Designing a minibinder for a Caballeronia histidine sensor kinase

The target is a two-component regulator histidine sensor kinase from Caballeronia, possibly just one domain of it.

Target sequence: MMFLFVEDDENVAAAFAELAASLGHRADIARTGGEALQMAGQTRYDTVFMDIGLPDMDGRKLCEYIRCAGASNDACIVAVTGNQDFDAATSVQFDGCLRKPVTASQLTGTIDRC

Starting binder: SNNMEPATKKRMLRKLQVILLGLALGISLTENAEREAIEKGTGSELVEELREIKAELEKGKELALEAYAIVDAA

Nothing here was measured: all structures and outcomes are computational predictions.

Problem: The starting binder is the first parent, the design a variant is made from and compared with. Its Q17 lies against target V12, P101 and V102 and hydrogen-bonds to the V102 backbone, while its Y68 rests on target K100 and P101. What does Q17M+Y68H do?

Solution: The variant ranks far lower, with no reliable binding mode. Methionine cannot replace glutamine's hydrogen bond and histidine offers a smaller ring, so either mutation could be responsible.

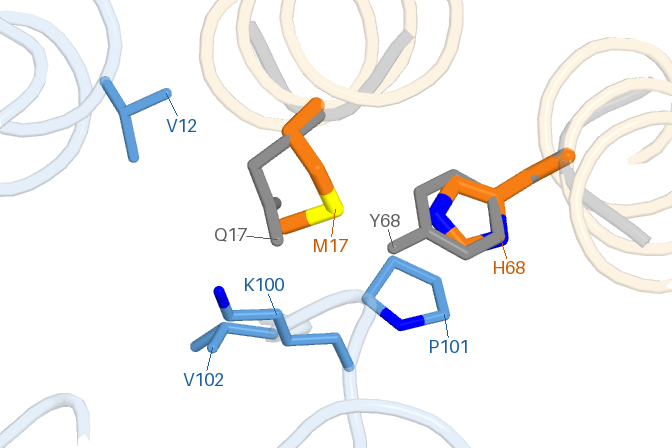
Q17M+Y68H overlaid on the parent's pose near target V12, K100, P101 and V102, with old side chains gray, new ones orange and target residues blue. Only one of the repeated predictions is pictured each time, with dashes for its possible hydrogen bonds; only those that persist from model to model count as bonds in the text.

Problem: What if Y68I alone replaces the ring that covers target K100 and P101?

Solution: Predicted affinity is far lower, and the binder's placement becomes uncertain. A short, branched side chain probably cannot cover this loop as tyrosine does.

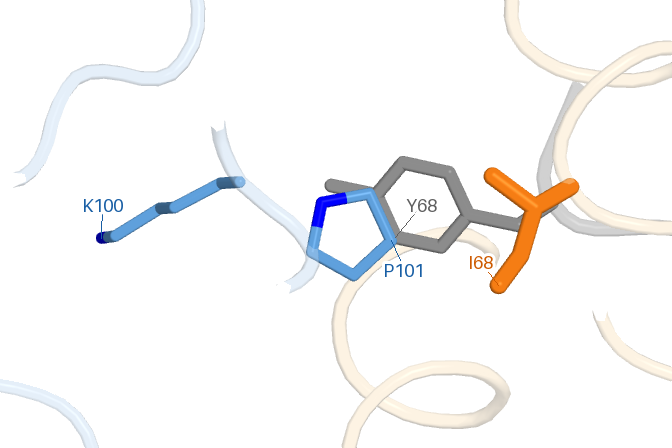
Y68I beside target K100 and P101.

Problem: Binder L20 also touches target P101. How does L20F fare?

Solution: It ranks far lower. No trustworthy complex emerges, perhaps because the rigid phenyl ring is too large for the space leucine fills.

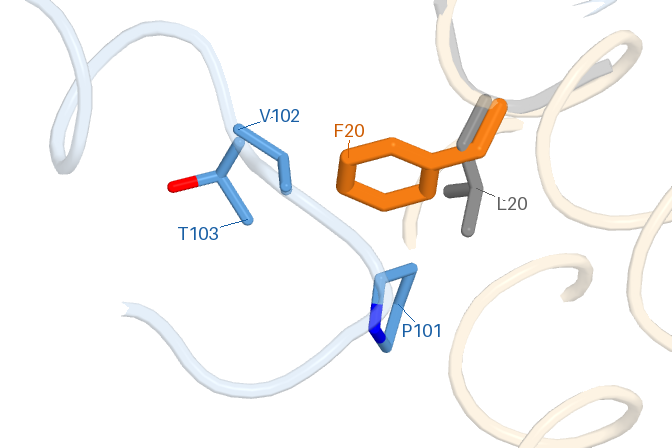
L20F with target P101, V102 and T103.

Problem: Q17I+Y68I changes the glutamine bonded to target V102 and the tyrosine over target K100 and P101. Where does it rank?

Solution: Far lower than the parent, and without a dependable pose. Y68I was already damaging alone, so the effect of Q17I cannot be separated.

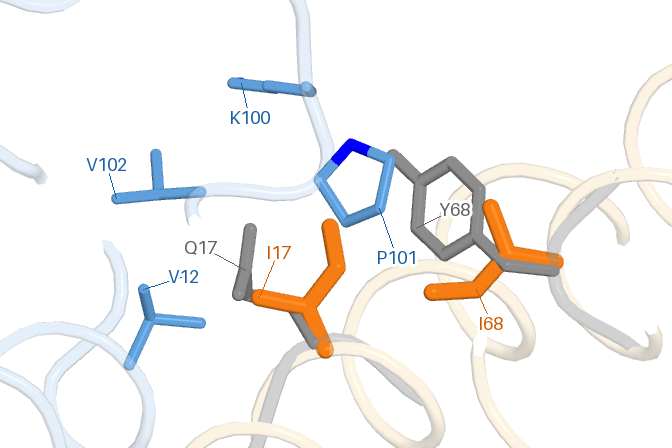
Q17I+Y68I overlaid on the parent's pose, with target V12, K100, P101 and V102.

Problem: Binder L29 only grazes target S22. What follows from L29I?

Solution: Predicted affinity is higher, and this variant becomes the parent. I29 makes no consistent target contact. Elsewhere, binder R14 gains contact with target V12, and binder S28 loses its hydrogen bond to the target S22 backbone. These shifts do not clearly explain the gain.

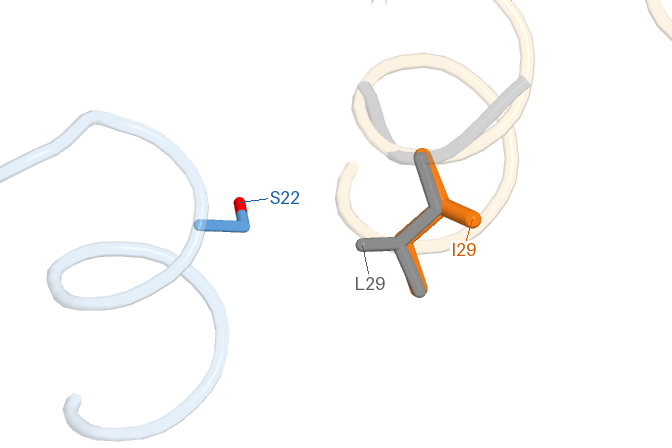
L29I near target S22.

Problem: Binder R14 forms salt bridges with target D8 and D9 and lies against D9 and V12. How does R14H compare?

Solution: It ranks lower. H14 still touches target D9 and V12 and hydrogen-bonds to D9, but the salt bridges are gone. Histidine is shorter and mostly neutral, which likely suits this acidic loop less well.

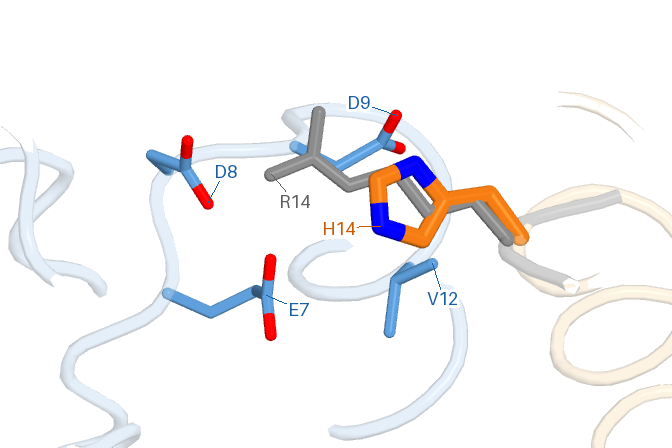
R14H with target E7, D8, D9 and V12.

Problem: Binder Q17 touches target V12, P101 and V102 and bonds to the V102 backbone. What happens with the similarly shaped Q17E?

Solution: Predicted affinity is far lower. E17 keeps target V12 and forms a salt bridge with target K100, but leaves P101 and V102, while binder R14 loses target V12. Glutamate cannot donate a hydrogen bond as glutamine does, and the new charge pair apparently does not compensate.

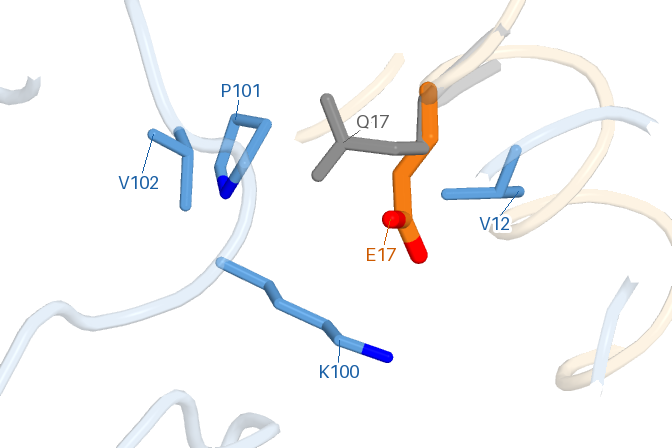
Q17E among target V12, K100, P101 and V102.

Problem: Binder L21 sits on target A15 and F16, and binder N32 just brushes target S22. What does L21Y+N32K do?

Solution: The variant ranks higher, and both mutations are carried forward. Y21 keeps target A15 and F16 and also reaches L19 and V102. K32 has no persistent contact here, and binder Q17 loses target V12. The larger ring plausibly fills a hydrophobic patch between helix and loop, although neither mutation is tested alone.

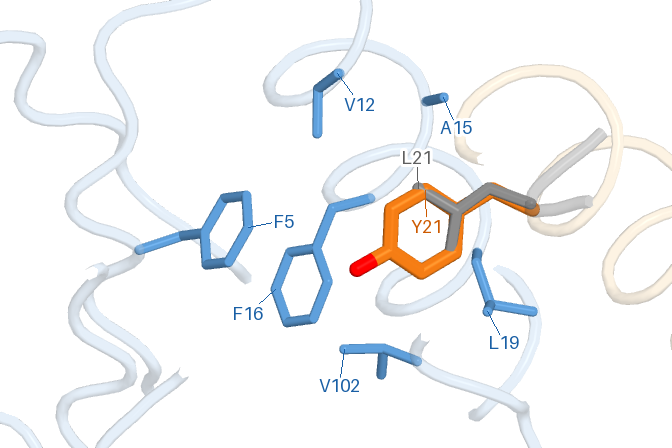
L21Y with target F5, V12, A15, F16, L19 and V102.

Problem: Binder A24 touches target L19. What is the effect of introducing a charge with A24E?

Solution: Predicted affinity is higher, making this the new parent. E24 retains target L19, adds T103 and A104, and hydrogen-bonds to the A104 backbone. Target A104 begins a helix, where exposed backbone NH groups and a partial positive charge probably favor a carboxylate.

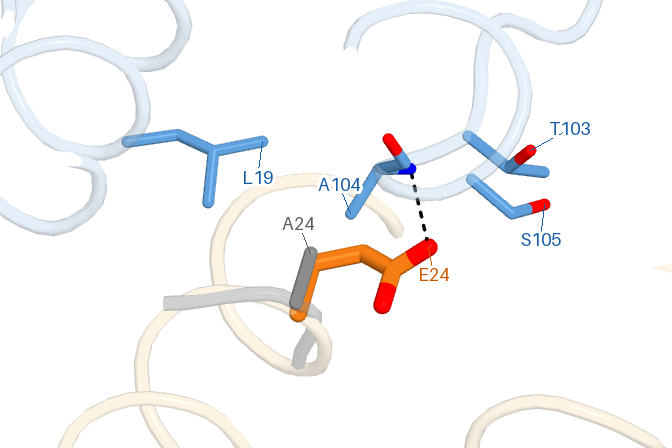
A24E beside target L19, T103, A104 and S105.

Problem: Binder L25 leans on target E18. Where does L25F rank?

Solution: About level with the parent, which is kept. F25 touches target E18 and S22, and binder S28 regains its bond to the S22 backbone. Extra contact with this polar surface seems to add little.

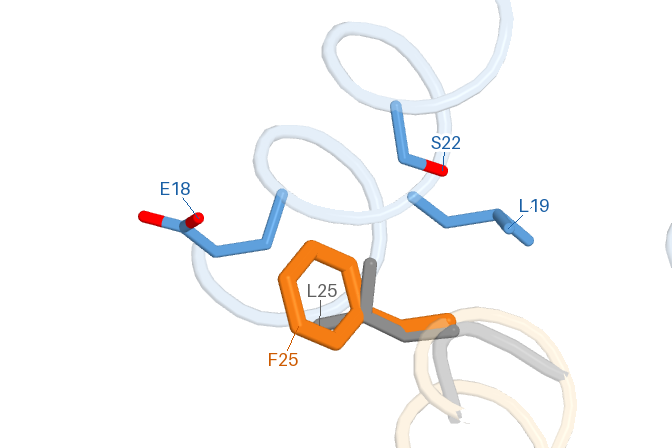
L25F with target E18, L19 and S22.

Problem: In this parent, L65 on the binder's second helix contacts target P101. How does L65M fare?

Solution: Predicted affinity is essentially unchanged, so L65 stays. M65 reaches target T103 as well as P101, suggesting that this spot has room but offers little reward for filling it.

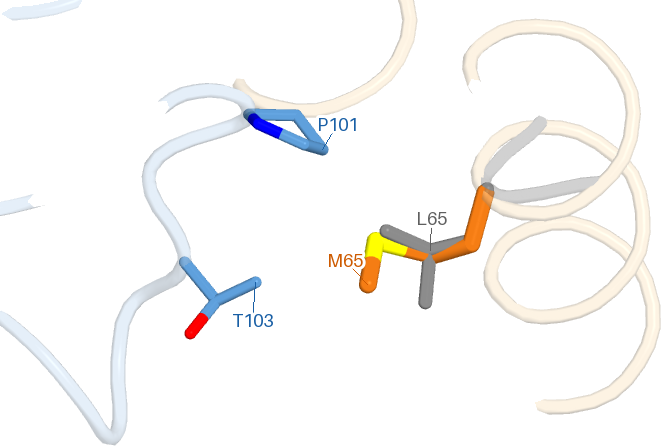
L65M near target P101 and T103.

Problem: Binder K32 now hydrogen-bonds to the backbone of target S22. What comes of K32V?

Solution: The variant ranks lower. V32 makes no lasting target contact, probably because it lacks both lysine's reach and its amino group.

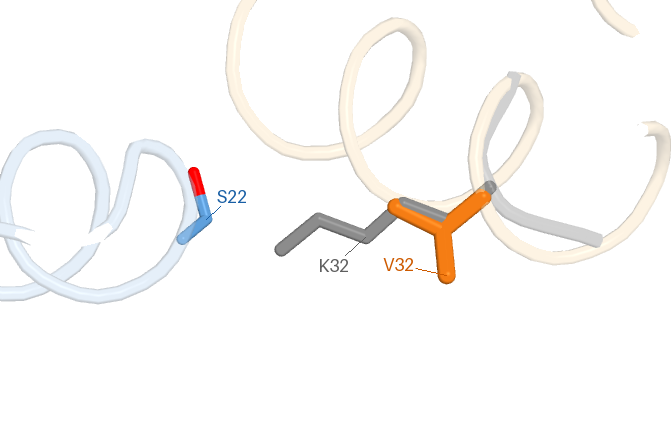
K32V near target S22.

Problem: Binder E24 touches target L19, T103 and A104 and bonds to the A104 backbone. What does E24R do?

Solution: Predicted affinity is far lower, and the binder cannot be placed with confidence. A bulky, positive hydrogen-bond donor is likely a poor match for the start of the target helix.

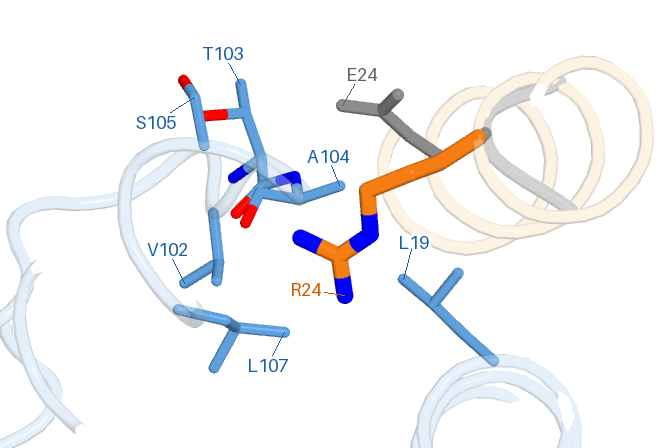
E24R overlaid on the parent's pose, with target L19, T103, A104 and S105.

Problem: Binder R14 pairs with target D8 and D9 but also touches the hydrophobic target V12. How does R14I compare?

Solution: It ranks lower. I14 touches only target D9, and losing the salt bridges and the V12 contact plausibly accounts for the drop.

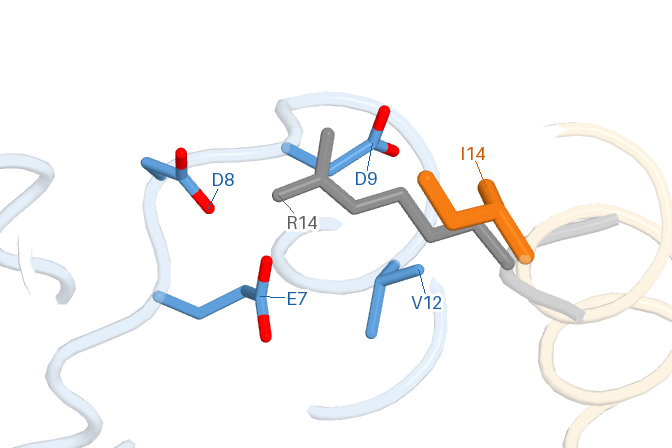
R14I with target E7, D8, D9 and V12.

Problem: E24D+L65E shortens the acid bonded to target A104 and replaces the leucine on target P101. What is the result?

Solution: The variant ranks about the same, and the parent is retained. D24 keeps target L19, A104 and the backbone bond but loses T103. E65 merely skims target T103, which binder K61 now contacts. Either acid seems able to serve at position 24, though the two mutations could offset each other.

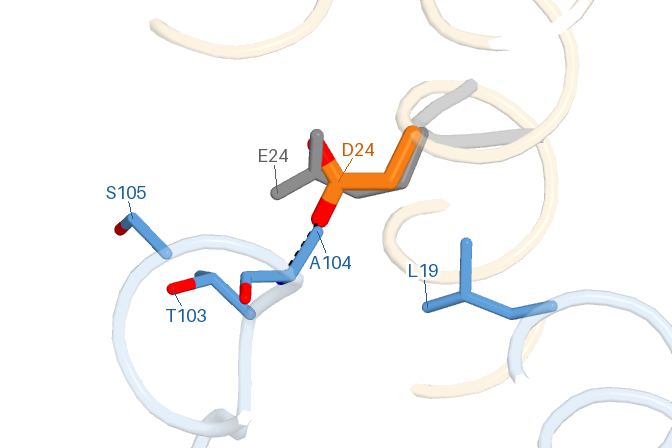
E24D beside target L19, T103, A104 and S105.

Problem: Binder R14 bridges to target D8 and D9, and binder S28 hydrogen-bonds to target S22. What happens with R14K+S28T?

Solution: Predicted affinity holds roughly steady, and neither mutation is adopted. K14 forms salt bridges with target E7 and D8 and still touches D9 and V12. T28 rests against target S22 without the hydrogen bond. Lysine's positive charge probably lets it stand in for arginine.

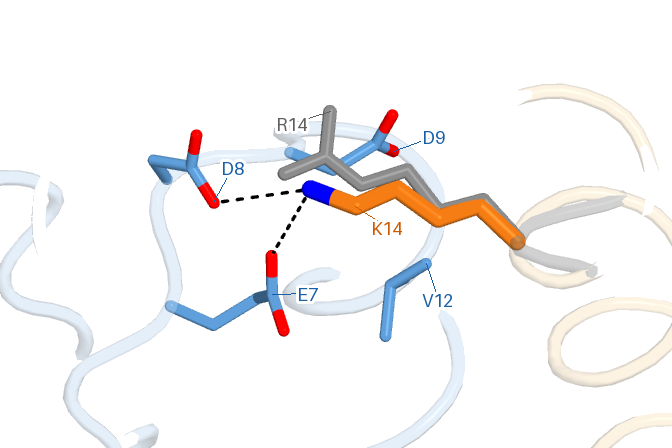
R14K with target E7, D8, D9 and V12.

Problem: R14Y puts an aromatic ring where arginine meets target D8, D9 and V12. Where does it rank?

Solution: Far lower. Y14 hydrogen-bonds to target D8 and touches D9 and V12, but forms no salt bridge, and binder Q17 loses its packing against target V102. That disturbance may be why tyrosine costs more than histidine or isoleucine.

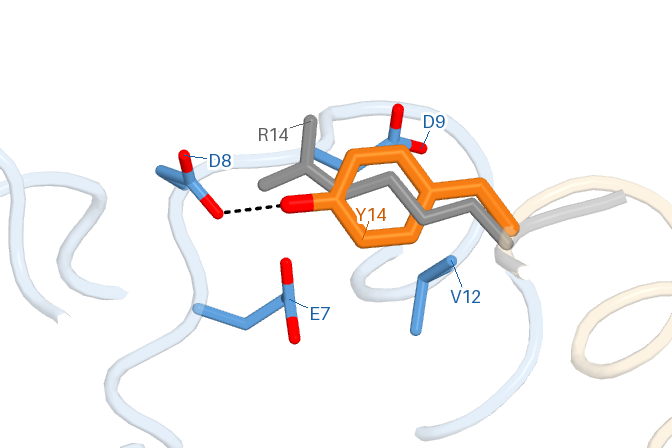
R14Y with target E7, D8, D9 and V12.

Problem: Binder E24 lies against the hydrophobic target L19 while bonding to target A104. What does E24V do?

Solution: Predicted affinity is far lower, with no convincing pose. Valine's side chain cannot accept the hydrogen bond. Alanine could not either, yet was tolerated earlier, so valine's branching may also crowd the site or strain the binder's helix.

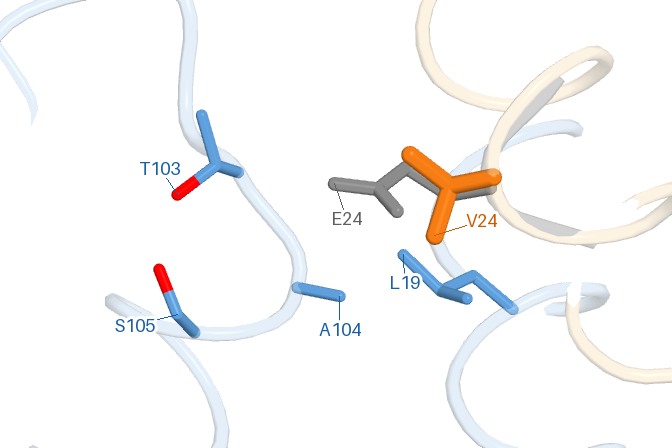
E24V beside target L19, T103, A104 and S105.

The best design carries L21Y+A24E+L29I+N32K. It ranks far higher than the start, and its interface is predicted with confidence.

Final binder: SNNMEPATKKRMLRKLQVILYGLELGISITEKAEREAIEKGTGSELVEELREIKAELEKGKELALEAYAIVDAA

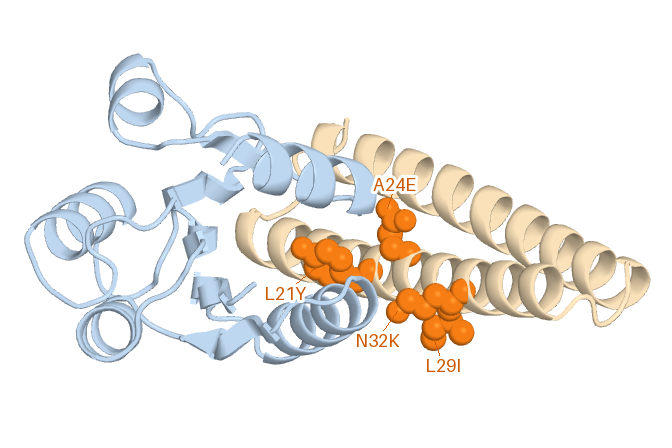
The final complex, with the target pale blue, the binder pale orange and side chains that differ from the start as orange spheres.

The predictions favor a binder whose first helix places opposite charges on either side of a largely hydrophobic middle. Position 14 does best with arginine, or probably lysine, facing the target's acidic E7, D8 and D9. Position 24 does best with glutamate, or probably aspartate, at the target A104 backbone. Between them, binder Q17 bonds to the target V102 backbone and binder L20 fits against target P101, while Y68 from the second helix covers target K100 and P101. Binder Y21, spanning target A15, F16, L19 and V102, is favored together with binder K32 near target S22. Binder I29 helps for reasons the contacts leave unclear, and positions 25, 28 and 65 appear more tolerant.

The predictions disfavor uncharged residues at binder position 14, glutamate at 17, phenylalanine at 20, arginine or valine at 24, valine at 32 and isoleucine at 68. Added contacts alone do not ensure higher predicted affinity, especially when they come at the cost of the backbone hydrogen bond to target V102.